# Substitutions in a minibinder for an Alicyclobacillus NUDIX hydrolase

The target is a NUDIX hydrolase from Alicyclobacillus.

Target sequence: MGRSSFWQRAVVQTYAHMPRWLTSPVVRMVKRQYPIGVAVVVFDDANRLLVLRHTYGDPPWRLPGGLMERGESVYETAAREVREEACCEVRPEWIVEAEPAVYTFDVVLLATSIAQLPFTASAEIAERRWMQVEEFYQLNDDQRPYVERAHWLRQRLGC

Starting binder: MTEKEKQTKKFREELEIQADEIIKLLKKGEIDLSQALVLLDVYAAMLQKMFPDGDLKEQKKIHEELKEKIKKAAQ

Predicted structure:
Amino acid sequence: MGRSSFWQRAVVQTYAHMPRWLTSPVVRMVKRQYPIGVAVVVFDDANRLLVLRHTYGDPPWRLPGGLMERGESVYETAAREVREEACCEVRPEWIVEAEPAVYTFDVVLLATSIAQLPFTASAEIAERRWMQVEEFYQLNDDQRPYVERAHWLRQRLGC
Amino acid sequence: MTEKEKQTKKFREELEIQADEIIKLLKKGEIDLSQALVLLDVYAAMLQKMFPDGDLKEQKKIHEELKEKIKKAAQ
């Protein structure tokens, strides 16, 4: 059962009001306590992207992230997950994308690295890497568009 | 009025409508504060895509203002 992004087809590019057919499903998903997944696009001051290599699986490089816990905002989730997985403190900036996925409602956040602690591998995370913009082709196809949009957004937010 | 100003104004108007609806759900006990903030964040992202030529820094400021409005309504 393949699934196109519901939100990709729903986006209206005119000055129209936000339609109820778009907002009602979001409300229902949130009220059902559908798991909310948070992925974090973290840039440092040299425009490098934080990526992690998992001890399990293929392909090798993914964004940090995890599920939102009860009582957290998505920003708190982003900061916690990056700290736990990547040993990095971040300032969350803005939402890049929000959409339903197979088992979660996914939110992608842009964040800025503010400090790095010594990296400690875990059972799931083998390696931390700061990827150059020229290397983004190495990201998997699922996450690359989010990184590119986040990069674009960050440039417009920057002074 | 410039296109940037027009789109920023529309962004504010639409997000304010959504924040007020979120507050109604929150006060009815249909959602909690964490859920309310996720809804606002989602709507802000959707509206930024609808109004891509707006003043992004001002849109971010509007978003933060409305998050505070929701937090106060929860108190």

Every structure and binding outcome here comes from computation, not experiment.

## Valine 38 to isoleucine, lysine 49 to isoleucine

Does this variant improve predicted binding?

Result: No, it regresses from the starting design, our first baseline. There, binder Val38 rests against target Ile36 and Met68, and binder Lys49 forms a salt bridge with target Glu97. The variant cannot be placed reliably. Losing the charge pair may hurt, though either substitution could be responsible.

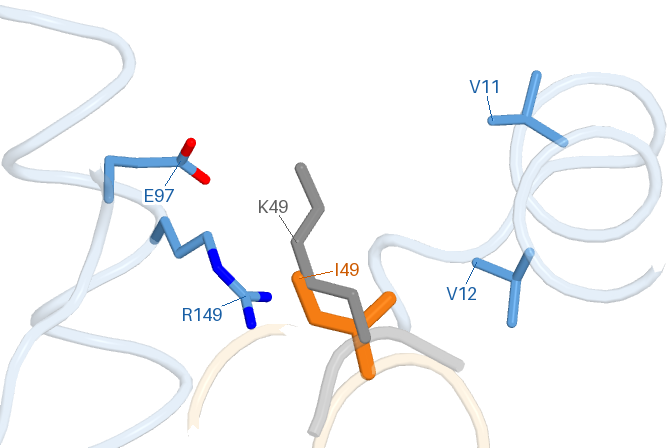
Lysine 49 to isoleucine, with the old side chain gray, the new one orange, and target residues including Glu97 and Arg149 blue. Here and below, any dashes link polar atoms that lie close in one sampled model; the text goes by what most predictions agree on, which may be fewer bonds.

## Glutamine 18 to aspartate, aspartate 41 to asparagine

These substitutions would impair predicted recognition of the target. True?

Result: True, modelled recognition suffers, and no dependable pose emerges. In the baseline, binder Gln18 grazes target Met18 and Thr23, while binder Asp41 meets target Tyr75 and Ile95. One site gains a negative charge and the other loses one, so their effects are entangled.

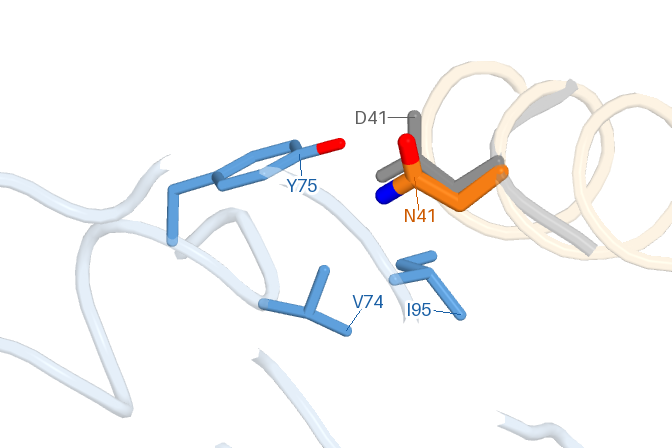
Aspartate 41 to asparagine, overlaid on the baseline pose beside target Val74, Tyr75 and Ile95.

## Glutamate 3 to aspartate

How does this substitution affect the bound state?

Result: Its predicted stability is essentially unaltered. Neither side chain holds a lasting target contact, which probably explains why shortening it matters little. Binder Phe51 picks up target Val12, but the baseline stays.

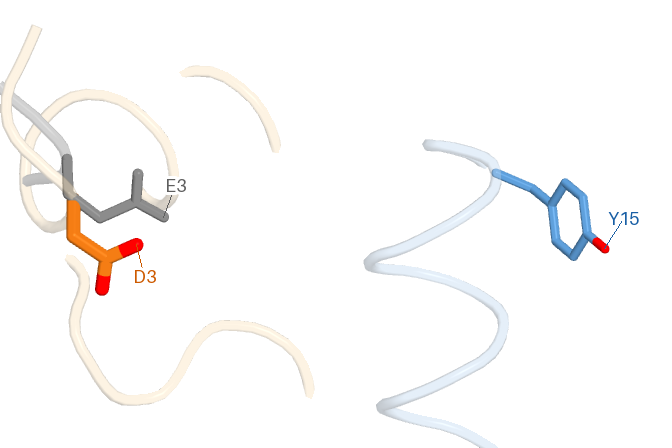
Glutamate 3 to aspartate, shown with target Tyr15.

## Glutamate 30 to glutamine, leucine 56 to tyrosine

Is this pair neutral as far as binding goes?

Result: No, it is predicted to be detrimental. Binder Glu30 normally pairs with target Lys31, and binder Leu56 nestles among target Trp94, Leu153, Arg156 and Leu157. Tyrosine may fit that space poorly, but the second substitution and an uncertain pose leave the cause open.

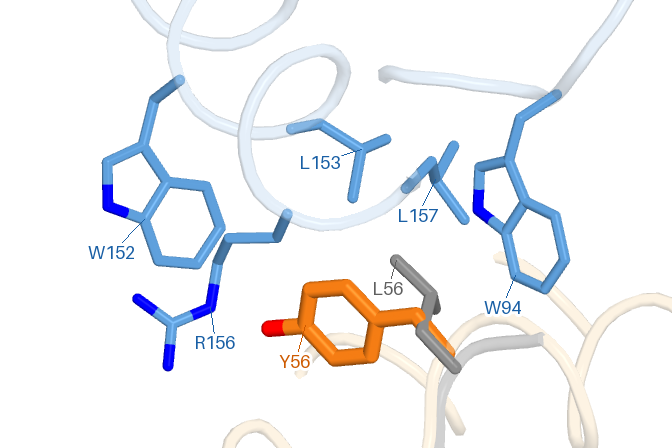
Leucine 56 to tyrosine among target Trp94, Trp152, Leu153, Arg156 and Leu157.

## Glutamine 48 to tyrosine, lysine 57 to aspartate

How would binding shift with these substitutions?

Result: It is expected to weaken. Binder Gln48 hydrogen-bonds to target Arg149 in the baseline, while binder Lys57 only brushes target Leu157. With no trustworthy pose, neither the larger ring nor the reversed charge can be singled out.

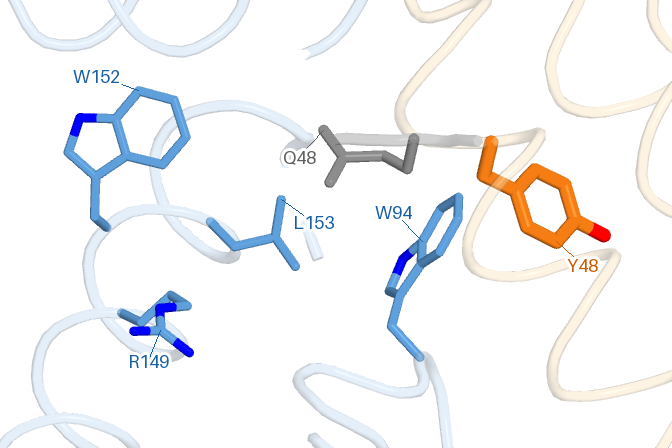
Glutamine 48 to tyrosine near target Trp94, Arg149, Trp152 and Leu153.

## Leucine 39 to serine, glutamine 48 to phenylalanine

Does this variant represent an improvement?

Result: No; predicted binding is about the same, and the baseline stands. Binder Ser39 only skims target Val26, Val27 and Val30, where leucine packs. Binder Phe48 trades the hydrogen bond to target Arg149 for contact with target Ile95. Gains and losses may be cancelling.

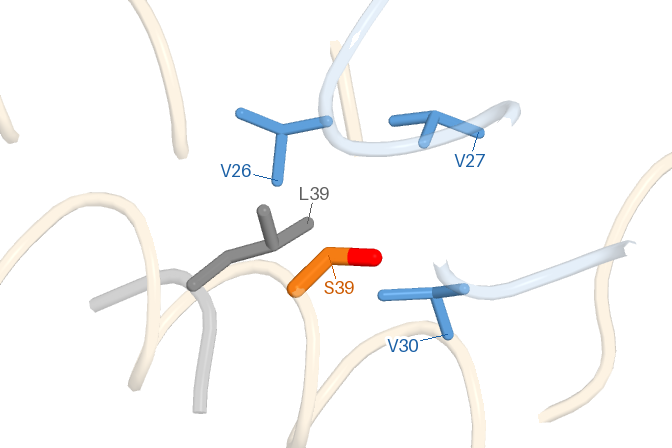
Leucine 39 to serine beside target Val26, Val27 and Val30.

## Glutamine 35 to phenylalanine, glutamine 48 to histidine

This pair would impair modelled recognition. True?

Result: True, predicted recognition is impaired and the pose is unresolved. Binder Gln35 hydrogen-bonds to the backbone of target Val30, which phenylalanine's side chain cannot do. Yet the previous variant loses that bond and replaces binder Gln48 at no net cost, so lost bonds alone seem an incomplete explanation.

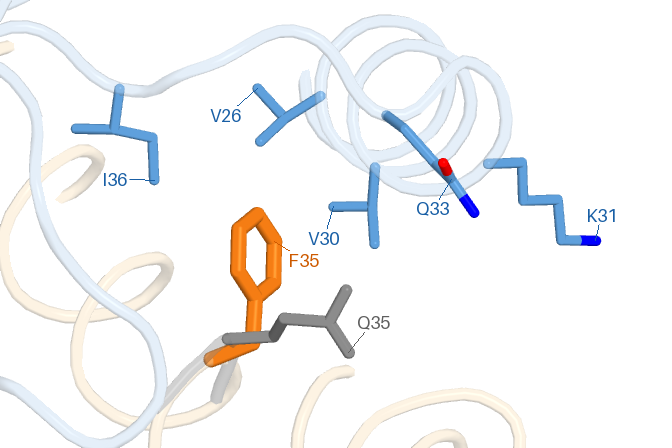
Glutamine 35 to phenylalanine near target Val30, Lys31, Gln33 and Ile36.

## Isoleucine 31 to asparagine, proline 52 to tryptophan

What is the impact on the bound state?

Result: It is predicted to be destabilised, with no reliable placement. In the baseline's loops, Ile31 leans on target Lys31, and the backbone of binder Pro52 hydrogen-bonds to target Arg156. Losing either a nonpolar contact or proline's rigidity could contribute.

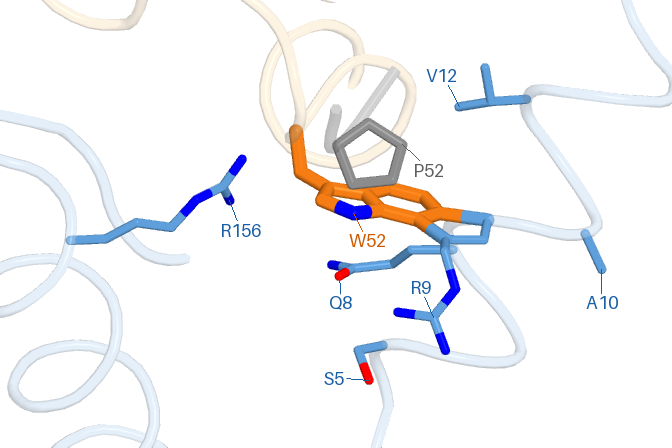
Proline 52 to tryptophan, with target residues including Gln8, Val12 and Arg156.

## Leucine 39 to tyrosine

Is this a neutral substitution?

Result: Yes, it is computed to be roughly neutral and is not kept. The binder shifts, and its Tyr39 retains target Val26 and Val30, swaps Val27 for Met29, and hydrogen-bonds to the Val30 backbone. The salt bridge from binder Glu30 to target Lys31 disappears, suggesting that it is replaceable.

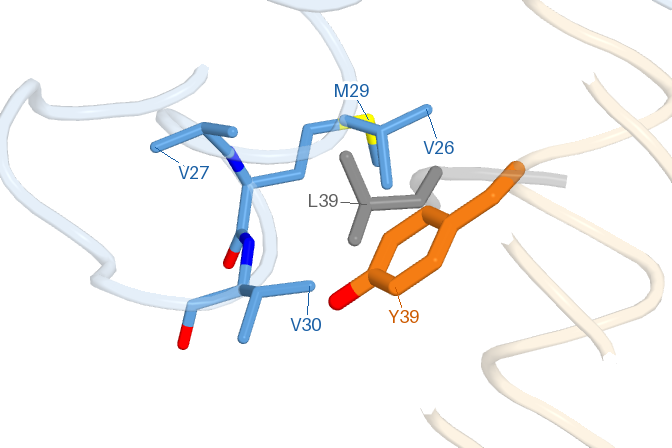
Leucine 39 to tyrosine beside target Val26, Val27, Met29 and Val30.

## Glutamine 18 to asparagine, leucine 25 to phenylalanine

How would binding shift if the binder took on this pair?

Result: The prediction is weaker binding, without a credible pose. Binder Gln18 makes only glancing contacts in the baseline, while binder Leu25 sits against target Val27. Phenylalanine might crowd that spot, but its effect is not isolated.

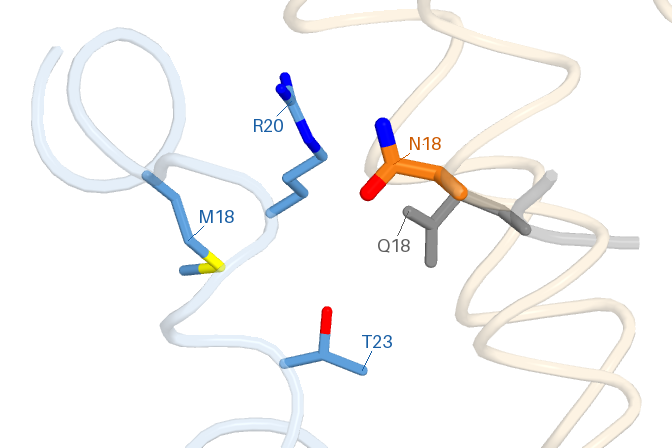
Glutamine 18 to asparagine near target Met18, Arg20 and Thr23.

## Tyrosine 43 to lysine, phenylalanine 51 to tyrosine

Does this variant improve on the baseline?

Result: No, predicted binding regresses and the pose is uncertain. Binder Tyr43 normally contacts target Met18, Thr23 and Val26 and hydrogen-bonds to the Thr23 backbone, whereas binder Phe51 hardly reaches the target. Replacing a well-packed ring with a charged chain is a plausible, unproven cause.

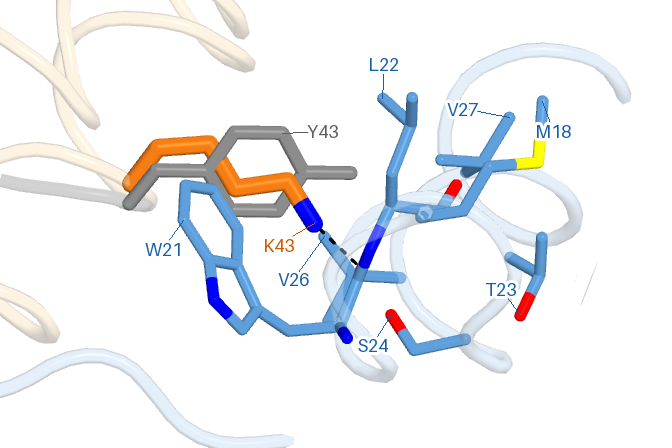
Tyrosine 43 to lysine, with target residues including Met18, Thr23 and Val26.

## Glutamine 59 to methionine

This substitution would impair predicted recognition. True?

Result: Not true; modelled recognition improves greatly, and this becomes the baseline. Binder residue 59 only grazes target Trp94 before and after, so its own contacts do not explain the gain. The less polar side chain may act indirectly: binder Gln48 gains a hydrogen bond to the target's Ile95 backbone, and binder Glu14 and Phe51 pick up target Met18 and Val12, respectively.

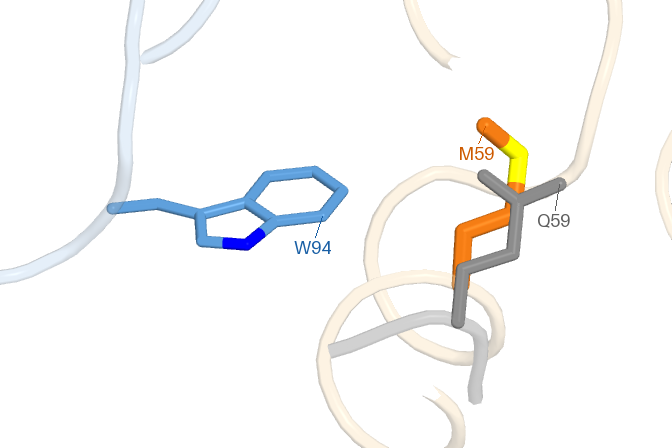
Glutamine 59 to methionine beside target Trp94.

## Tyrosine 43 to histidine

How would you characterise the effect on the bound state?

Result: It is strongly destabilised in the prediction, relative to the Met59 baseline. Tyrosine lies against target Met18, Thr23 and Val26, but histidine keeps no steady contact. The pose shifts, and binder Glu14 loses target His17 and Met18. The smaller, more polar ring apparently cannot cover this patch.

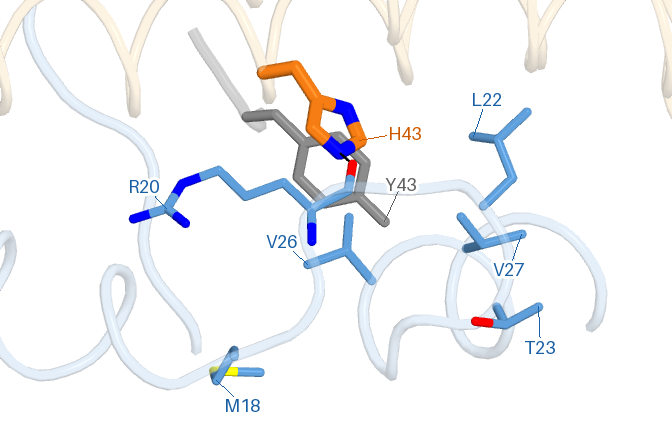
Tyrosine 43 to histidine near target Met18, Leu22, Thr23 and Val26.

## Isoleucine 31 to threonine, alanine 45 to lysine

Is this variant neutral for binding?

Result: No, it is predicted to be highly detrimental, with no convincing pose. Binder Ala45 fits against target Ile95 and Glu97, where lysine may lack room. Threonine could also disturb the contact between binder Ile31 and target Lys31.

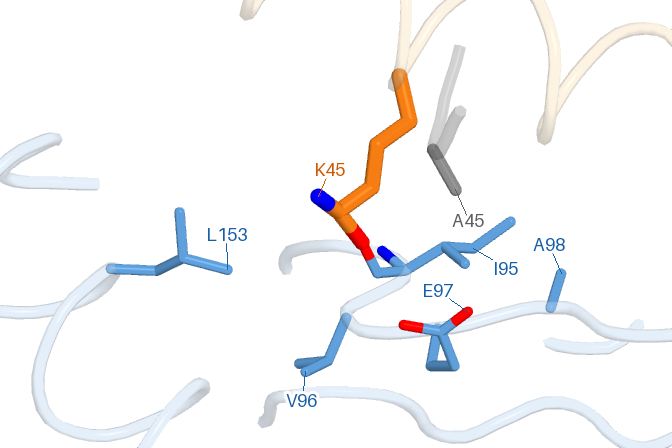
Alanine 45 to lysine beside target Ile95, Val96, Glu97 and Ala98.

## Serine 34 to methionine, lysine 49 to glutamine

How would binding respond to this pair?

Result: It is expected to weaken sharply. In the baseline, binder Ser34 hydrogen-bonds to the target's Glu72 backbone, and binder Lys49 pairs with target Glu97. The variant, which cannot be positioned reliably, removes both the hydroxyl and the charge. Either loss may matter.

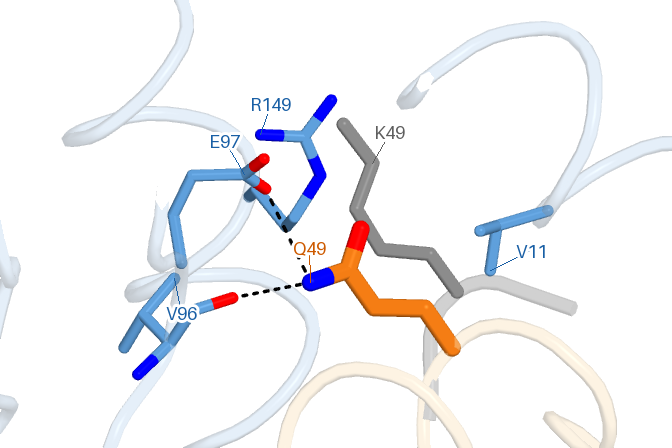
Lysine 49 to glutamine near target Glu97 and Arg149.

## Leucine 25 to glutamate, methionine 46 to arginine

Does this variant represent an improvement in binding?

Result: Yes, a predicted improvement, and both substitutions join Met59 in the baseline. Binder Glu25 replaces a faint contact with target Val27 with a salt bridge to target Lys31. Binder residue 46 leaves target Met18 and Leu22 for Trp21, whose aromatic ring may suit arginine's flat, charged tip. The pose also shifts, bringing binder Met50 onto target Met18. Neither substitution earns the credit alone.

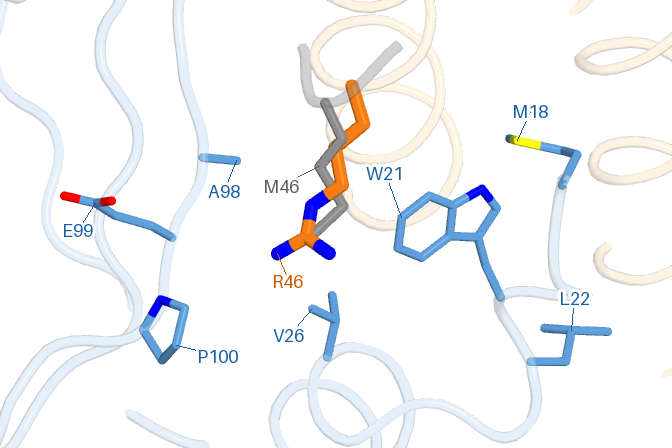
Methionine 46 to arginine, with target residues including Met18, Trp21 and Leu22.

## Aspartate 41 to glutamine

This substitution would impair modelled recognition. True?

Result: True, predicted recognition is severely impaired. Binder Asp41 now only skirts target Val74, Tyr75 and Ile95, whereas glutamine packs against the latter two. However, binder Gln48 loses its bond to the target's Ile95 backbone, and binder Tyr43 and Ala45 lose target Leu22 and Glu97, respectively. Extra length or lost charge may unsettle the helix's fit.

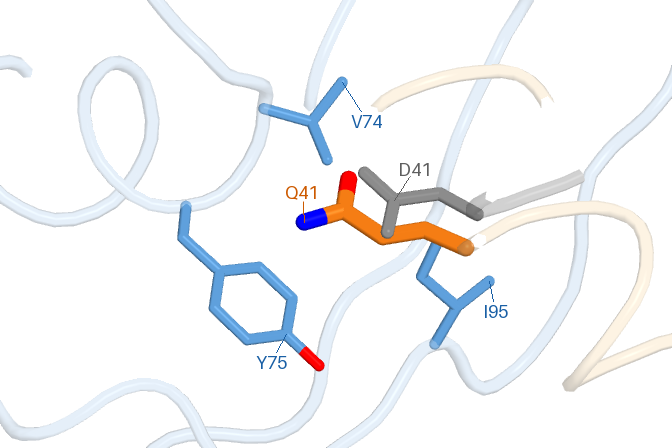
Aspartate 41 to glutamine beside target Val74, Tyr75 and Ile95.

## What this target wants from a binder

The best design carries leucine 25 to glutamate, methionine 46 to arginine and glutamine 59 to methionine. Its interface is confidently modelled, and its predicted binding is far better than the starting design's.

Final binder: MTEKEKQTKKFREELEIQADEIIKELKKGEIDLSQALVLLDVYAARLQKMFPDGDLKEMKKIHEELKEKIKKAAQ

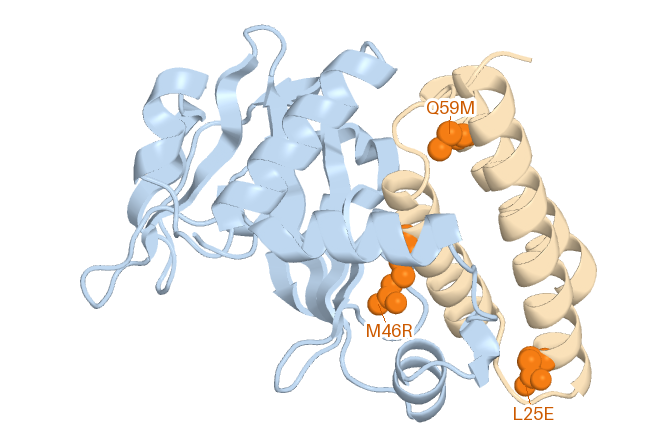
The final complex, with the target pale blue, the binder pale orange and the substituted side chains as orange spheres.

The predictions favor a second binder helix that presents nonpolar side chains: Val38 against target Ile36 and Met68, Val42 against target Val26, Ala98 and Phe105, and small Ala45 against target Ile95. Tyrosine is preferred at binder position 43, finally meeting target Trp21 and Leu22. Binder Ser34 and Gln48 add hydrogen bonds to the target backbone, while binder Lys49 and Lys60 pair with target Glu97 and Glu93.

They also favor binder Met59 alongside Leu56 near target Trp94, and the combination of binder Glu25 and Arg46 facing target Lys31 and Trp21. Binder positions 3 and 39 appear tolerant.

The clearest substitutions to avoid are histidine at binder position 43 and glutamine at 41, where short, acidic aspartate fares better despite touching less. Replacing binder Ile31 or Lys49 also looks risky, though that evidence comes only from paired substitutions.